# Reading a minibinder interface, one variant at a time

Our target is a bacterial CHP02436-containing protein.

Target sequence: MERIDKIEFAEIVKNRTKKFVVDNIRLFRDLPKTEEARIIGRQLLRSSSSVGANYRAACRARSKAEFGAKLSIVVEEADESVFWMEIMIEAEIMHAEKINPLMAEGTEILKIVSAARRTTMEK

Starting minibinder: MPDYQLAFGVYAFVIENNPGKSEEEYKKLAKELLEEIFEEYGGEYDEEEQKEILEDAKQMIEAYFQ

Here is the predicted structure of the unmutated complex.
Amino acid sequence: MERIDKIEFAEIVKNRTKKFVVDNIRLFRDLPKTEEARIIGRQLLRSSSSVGANYRAACRARSKAEFGAKLSIVVEEADESVFWMEIMIEAEIMHAEKINPLMAEGTEILKIVSAARRTTMEK
Amino acid sequence: MPDYQLAFGVYAFVIENNPGKSEEEYKKLAKELLEEIFEEYGGEYDEEEQKEILEDAKQMIEAYFQ
């Protein structure tokens, strides 16, 4: 009767990546109003939004192959998100103190998803 | 009957909610959580399915530490 544990776990995991997306939106609002900050910020918004969307798609996967494919996209987009945050620090667009917590979150999402993806590619 | 969603959910939940644990501690937590889920869902999974789901979660934990 209760399908609840599968659905509940999927929702818990999705909340982490949703928070990541929301936090990146908040970061974008706080960026300097310079052209380079706007351009790089848009890239980060696109990649972090894609992390959230594809993570949710992986949670709905109906085969191991589909699951792995969606995780591969999450890996690429999470890695790109971390890259843009690194650029923001190195180009002094935003202070490291402000970005580091969000970058650590993106890095952890990347690590969690990369590990899972590797298991779908073996065997 | 693939249930990699449950294995992944358990793996990710254990990692997310228990930062800084060892590989063996995560495996123990994953096993304990799955045992609770299987107890509540007693007829949904046979023993072979339960073993496969736990093994998949353990493999994800192992990969996390690589």

Every structure here is computed rather than measured, and each shift in binding reflects how a structure prediction model scores that variant's interface.

## The first two helices

Let's begin with Y4N and L33E together, in the binder's first and second helices. By the score, this variant is about level with the start. Binder Tyr4 rests against target Lys64 and Phe67, and the smaller asparagine still reaches both. Binder Leu33 lies against target Phe9, which the glutamate only grazes, while binder Gln59 picks up a hydrogen bond to target Lys123. The changes may each be harmless, or they may offset one another. The starting sequence remains our working design, the one we build on until a variant beats it.

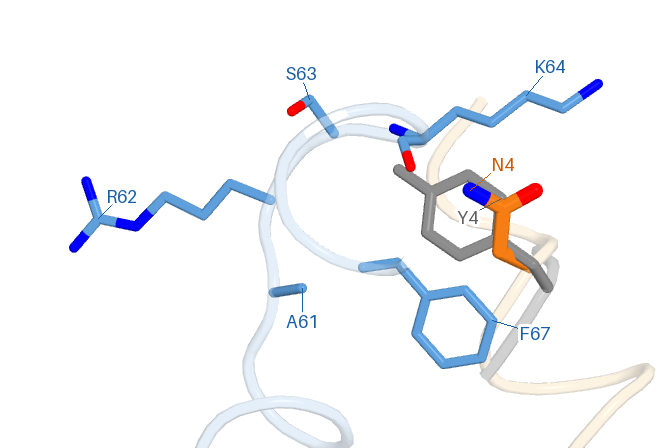
Y4N is shown with the old side chain in gray, the new one in orange, and target residues including Lys64 and Phe67 in blue. Dashes in these pictures mark polar contacts in a single prediction; the discussion ignores those that don't recur across predictions.

## The third helix and its neighbors

Now we go to the third helix for A63E, which brings a large predicted loss. Binder Ala63 sits against target Ala115, and its backbone hydrogen-bonds to target Arg118. You might expect a glutamate to welcome a nearby arginine, yet the model can no longer place the binder reliably. Perhaps the helices approach too closely here for a long, charged side chain.

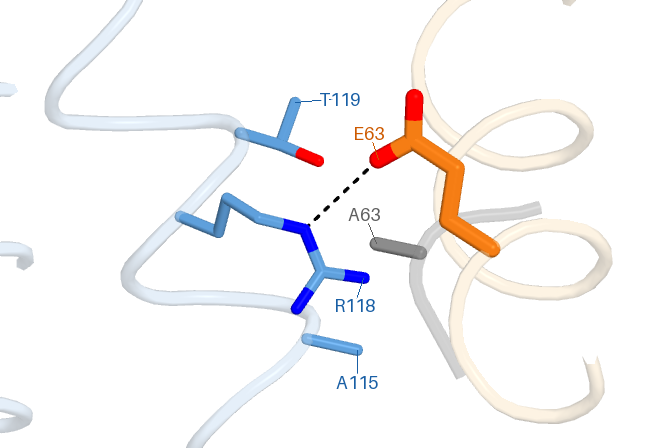
A63E appears beside target Ala115, Arg118 and Thr119.

What about replacing two tyrosines, with Y11K and Y41V? The pair underperforms badly in silico. Binder Tyr11, in the first helix, leans on target Ile112 and hydrogen-bonds to its backbone. Binder Tyr41, in the second, only brushes target Glu2, Ile4 and Asp5. Losing Tyr11 looks like the greater cost, but with two changes and no dependable model of the complex, we cannot assign the blame.

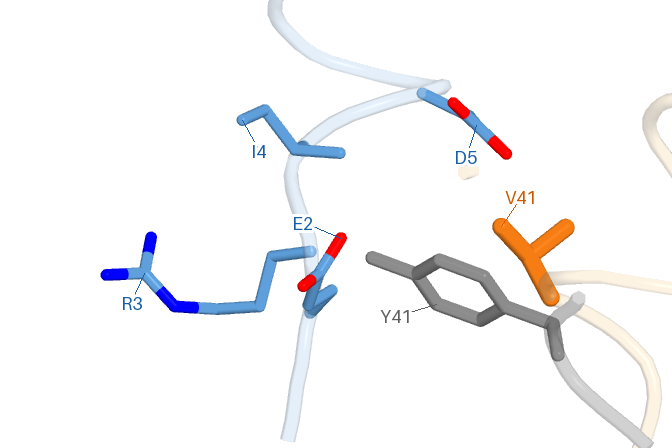
Y41V is overlaid on the working design's pose, near target Glu2, Ile4 and Asp5.

Next is M60W, in the third helix, and it is computed to be unfavorable. Binder Met60 fits against target Ala116 and Thr119. Methionine is slender and can bend to follow a surface, whereas tryptophan is broad and rigid. The variant's placement is uncertain, so a mismatch of shape is only an inference.

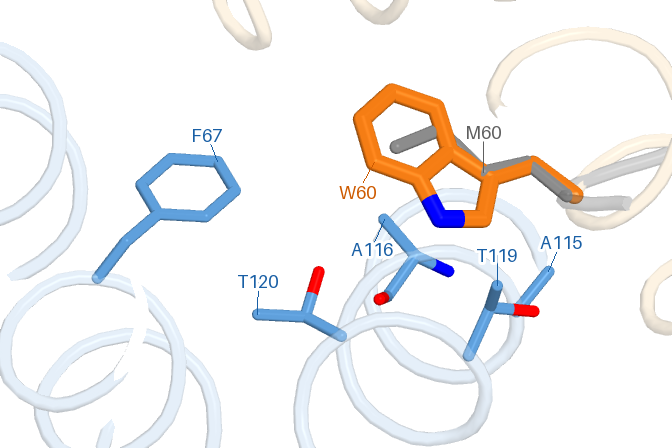
M60W is drawn with target Phe67, Ala116 and Thr119.

We then combine Y45Q with A63L, and the result is far inferior by the score. Binder Tyr45 is in a loop and has no consistent contact with the target at this stage. Binder Ala63, you recall, lies against target Ala115, where leucine could be too bulky. That would agree with the glutamate result, but no clear binding arrangement emerges, and the loop change could matter too.

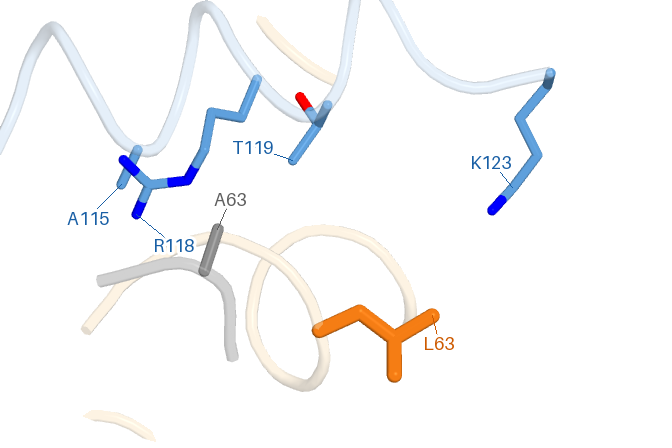
A63L is superimposed on the working design's pose, beside target Ala115, Arg118 and Thr119.

One residue along, Y64L gives a steep predicted loss. Binder Tyr64 does two jobs: it lies across target Glu108, Lys111 and Ile112, and it hydrogen-bonds to that same Glu108. Leucine is hydrophobic, but offers neither the flat ring nor the hydroxyl. Losing either could explain why the model no longer settles on a complex.

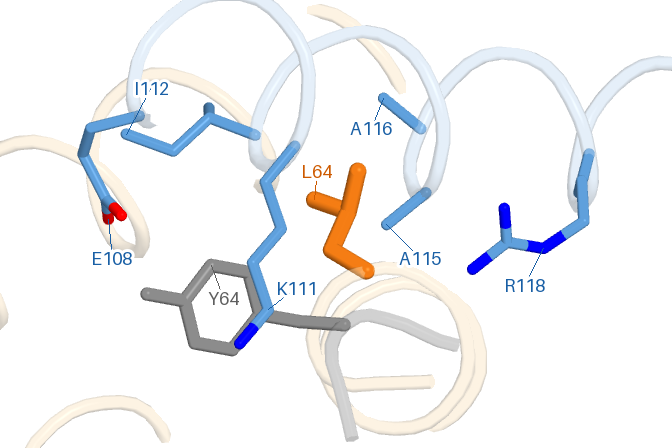
Y64L is laid onto the working design's pose, with target Glu108, Lys111 and Ile112.

## Around target Phe67 and Ile112

Back near the binder's amino terminus, Y4R underperforms in silico. The Tyr4 ring normally meets target Lys64 and Phe67. Arginine would bring a positive charge close to a lysine and a nonpolar ring, which may be an awkward fit. Its actual contacts are too uncertain to read.

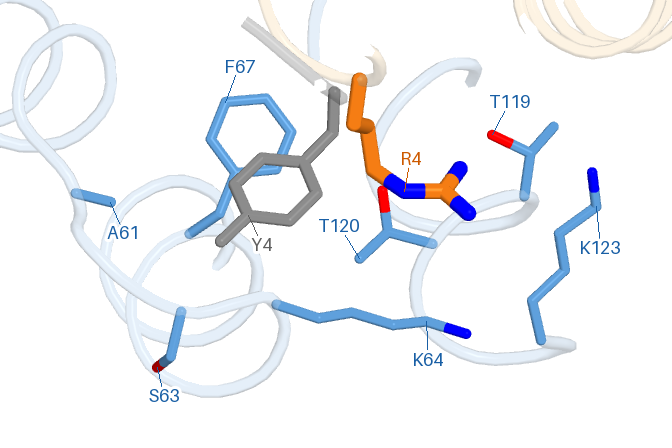
Y4R is shown among target residues including Ser63, Lys64 and Phe67.

And the opposite charge? Y4E is computed to be strongly unfavorable, again without a trustworthy placement. If repulsion from target Lys64 were the whole story, glutamate ought to help. Both charges do poorly, while neutral asparagine is tolerated in its paired variant, so the patch beside target Phe67 seems to prefer an uncharged partner.

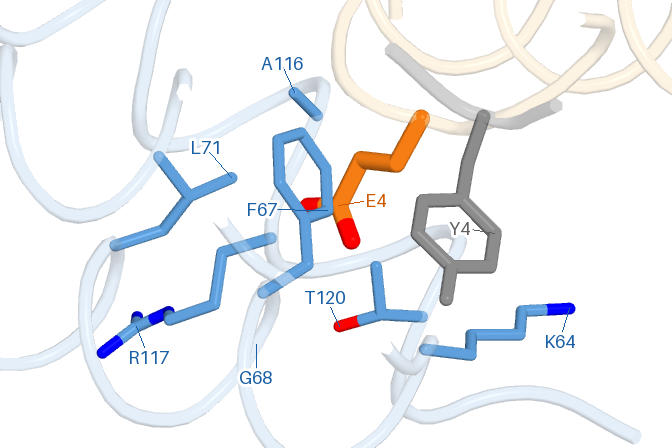
Y4E is overlaid on the working design's pose, near target Lys64, Phe67 and Leu71.

We return to the third helix with Y64W, which is markedly inferior by the score. Tryptophan keeps an aromatic surface, yet the binder finds no convincing seat on the target. Taken with leucine, this suggests that being hydrophobic or aromatic is not enough. The site probably depends on tyrosine's particular shape, its hydrogen bond to target Glu108, or both.

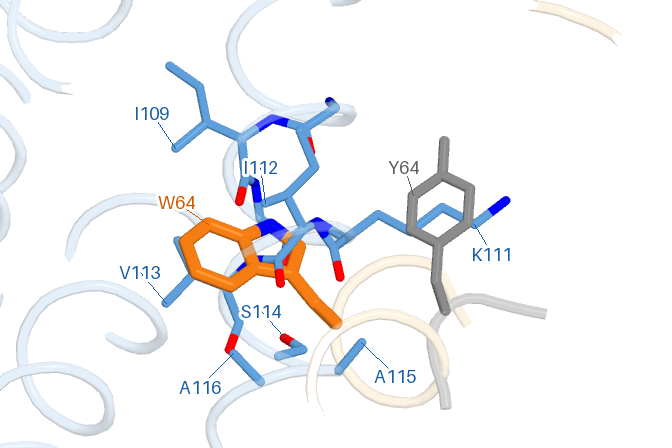
Y64W is set on the working design's pose, alongside the target stretch from Glu108 to Ala116.

With M60K, we see a large predicted loss. Lysine is about as long and flexible as methionine, but it would carry a charge into the spot against target Ala116 and Thr119. Neither can pair with that charge, so stripping water from it would presumably be costly. We have no reliable complex in which to check that idea.

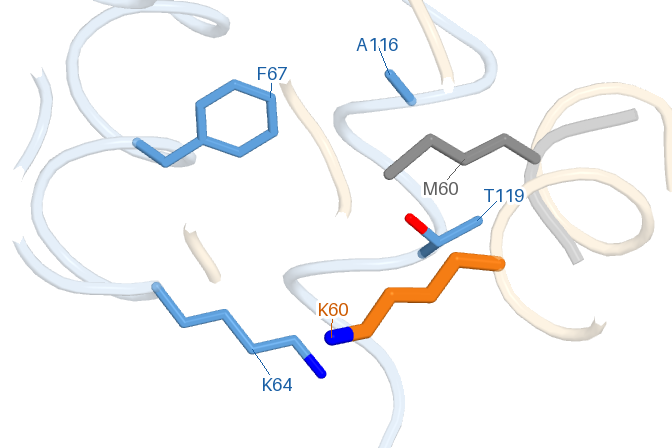
M60K is superimposed on the working design's pose, with target Lys64, Phe67, Ala116 and Thr119.

## Toward the target's amino-terminal helix

Farther along the binder's first helix, E16T outperforms the working design in silico by a wide margin. Binder Glu16 lies against target Arg16, but despite their opposite charges, no salt bridge is modelled. The shorter threonine makes a hydrogen bond to that arginine. At the other end of the helix, binder Gln5 gains a hydrogen bond to the backbone of target Ala58 and a contact with target Phe67.

My reading is that a compact polar residue lets the whole helix settle more closely, and that geometry counts for more here than matching charges. We carry E16T forward.

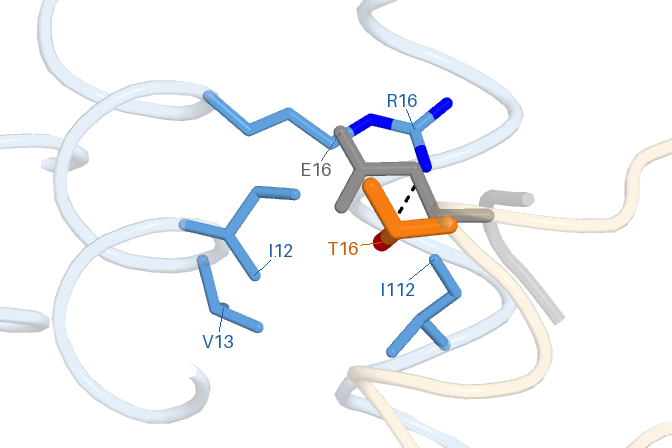
E16T is drawn with target Ile12, Val13, Arg16 and Ile112.

On that background, Y11R is computed to be highly unfavorable. This time binder Tyr11 changes alone, so we can say the position matters. Arginine can donate hydrogen bonds, but it probably cannot copy the way tyrosine covers target Ile112 while holding a hydroxyl at that residue's backbone. As with the lysine variant, the model is unsure where the binder belongs.

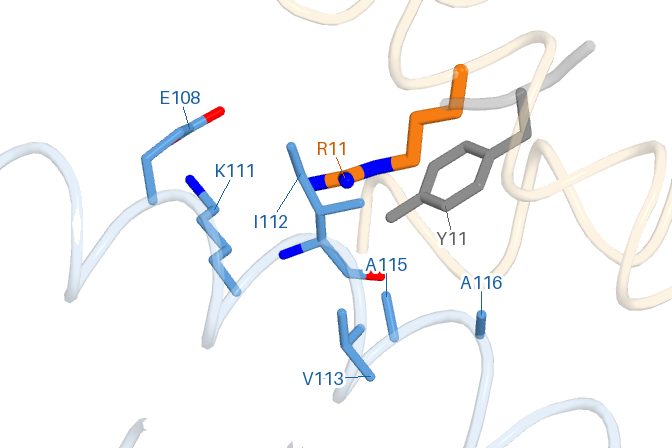
Y11R is laid onto the working design's pose, near target Ile112, Ala115 and Ala116.

Now take G9S in the first helix with I37L in the second. Together they yield a predicted gain. Binder Gly9 scarcely reaches target Phe9, whereas serine has a side chain to set against the ring. Binder Ile37 also touches that ring, but its leucine replacement has no consistent target contact here. Binder Leu6 loses its contact with target Phe9 as well, and binder Gln5 gives up its hydrogen bond to target Ala58.

So the contacts explain this result only in part. Serine may fill a small gap or steady the helix, though neither change is tested alone. Both enter the working design.

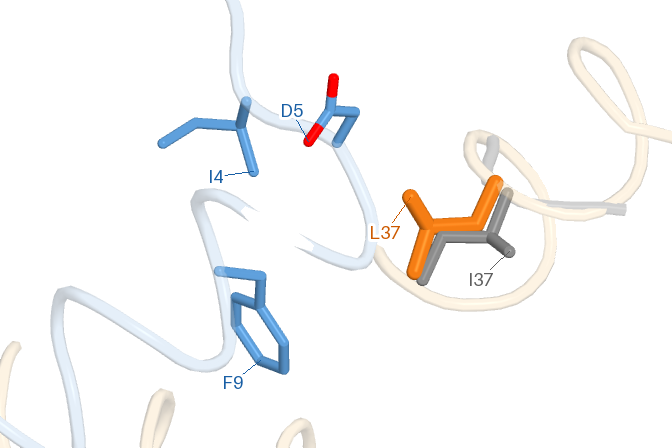
I37L appears with target Ile4, Asp5 and Phe9.

Here is Y45Q by itself, and it underperforms severely in silico. In the current working design, binder Tyr45 reaches from its loop to hydrogen-bond with target Lys6. With glutamine, the docking becomes uncertain. The shorter side chain may miss the lysine, or the ring may help organize the binder's own fold. Notice that this is further reason not to pin the earlier paired loss on A63L alone.

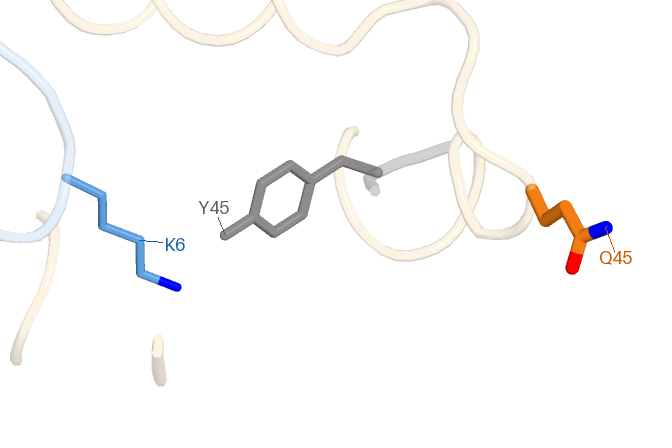
Y45Q is overlaid on the working design's pose, beside target Lys6.

## The front of the first helix and the flanking contacts

Y4F removes just a hydroxyl, and the variant is superior by the score. Phenylalanine keeps the contacts with target Lys64 and Phe67 and adds target Ser63. Elsewhere, binder Gln5 regains its hydrogen bond to the backbone of target Ala58, and binder Phe13 now meets target Val13. The tyrosine has no modelled hydrogen bond to the target, so a plain ring may nestle in more easily. That fits the apparent preference for an uncharged residue here, and we keep Phe4.

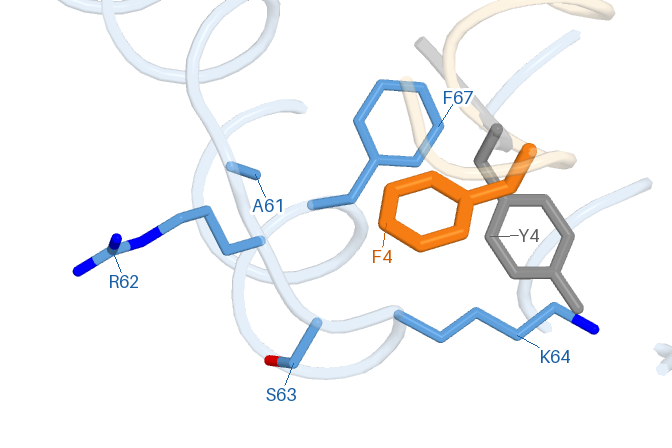
Y4F is shown with target Ala61, Ser63, Lys64 and Phe67.

The next variant joins F4P and F8R, for a heavy predicted loss. Binder Phe4 and Phe8 both touch target Phe67, and Phe8 also reaches target Tyr55 and Ala116. These changes remove both binder rings from that aromatic cluster. Proline may disturb the helix, and arginine would put a charge in largely nonpolar surroundings. The complex is too poorly defined to inspect, and we cannot separate the two effects.

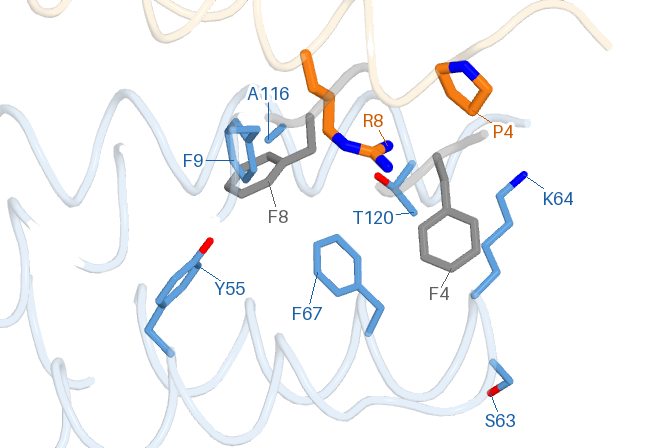
F8R and F4P are drawn among target residues including Tyr55, Lys64, Phe67 and Ala116.

In the same stretch of helix, Q5V is computed to be favorable. By now binder Gln5 hydrogen-bonds to the backbones of target Ala58, Cys59 and Ala61, and lies against target Cys59 and Phe67. Valine retains only the packing against Cys59, while binder Ser9 gains a contact with target Val13.

Why would giving up hydrogen bonds help? The contacts alone don't tell us. One possibility is that glutamine's bonds barely repay the cost of immobilizing and dehydrating it, while compact valine fits more cheaply. Val5 joins the working design.

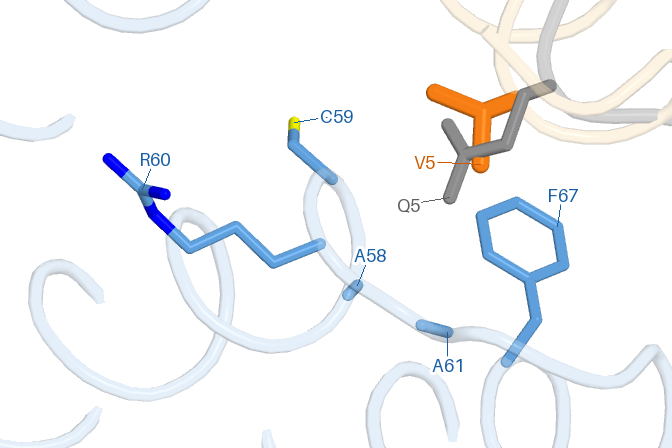
Q5V appears beside target Ala58, Cys59, Ala61 and Phe67.

Consider L33V with M60R, in the second and third helices. This variant is greatly inferior by the score. Binder Leu33 touches target Met1 and Phe9, which a shorter valine might not reach. Arginine would bring a charge to the place binder Met60 occupies against target Ala116 and Thr119, echoing the lysine variant. Either change could contribute, and the model offers no credible arrangement to help us decide.

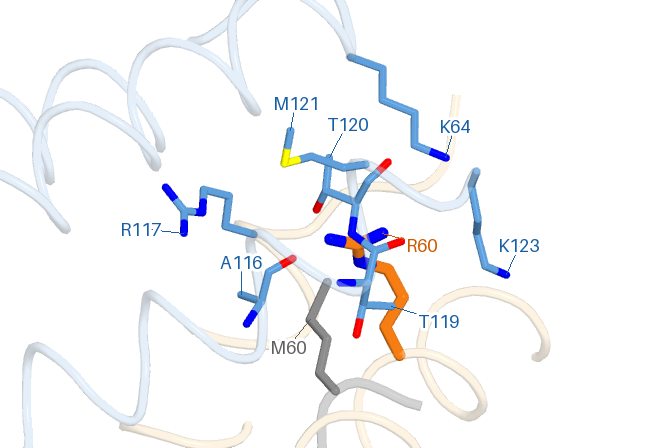
M60R is set on the working design's pose, near target Ala116, Thr119 and Thr120.

## The interface as a whole

The best design in the series carries Y4F, Q5V, G9S, E16T and I37L. It far outperforms the start in silico, and its interface is predicted with confidence.

Final sequence: MPDFVLAFSVYAFVITNNPGKSEEEYKKLAKELLEELFEEYGGEYDEEEQKEILEDAKQMIEAYFQ

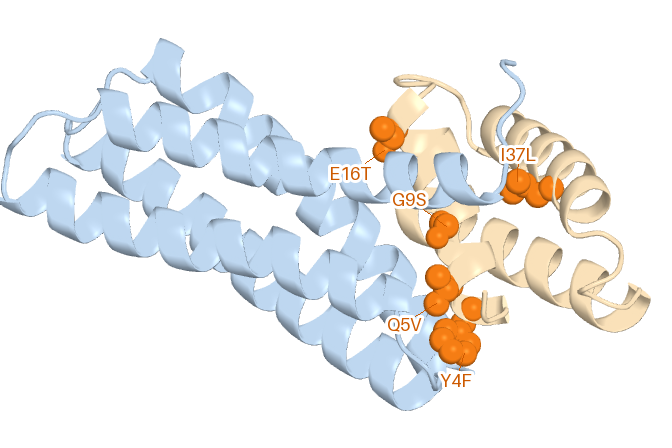
The whole final complex is shown with the target in pale blue, the binder in pale orange, and side chains that differ from the start as orange spheres.

So what does this target want from a binder? The predictions favor a largely nonpolar face on the first helix. Binder Phe4 and Phe8 gather around target Phe67, and a compact Val5 meets target Cys59. Binder Tyr11 and Ile15 cover target Ile112, with the tyrosine also bonding to its backbone. Binder Phe13, Leu33 and the small Ser9 surround target Phe9, joined in the final model by binder Leu37. Opposite target Arg16, a short hydrogen-bonding threonine is strongly preferred to glutamate.

On the binder's third helix, the predictions favor a flexible, uncharged methionine at 60, a small alanine at 63, and a tyrosine at 64 that can bond to target Glu108. Polar contacts complete the final model, including a salt bridge from binder Glu44 to target Lys6 and a hydrogen bond from binder Gln59 to target Lys123, though no variant tests those two directly.

As for what to avoid, the predictions argue against either charge at binder position 4, positive charge at 11 or 60, glutamate at 63, and tryptophan at 60 or 64. They also favor leaving the loop's Tyr45 in place. The pattern to take home is a close fit of mostly uncharged side chains, with polar groups where they can reach a partner comfortably.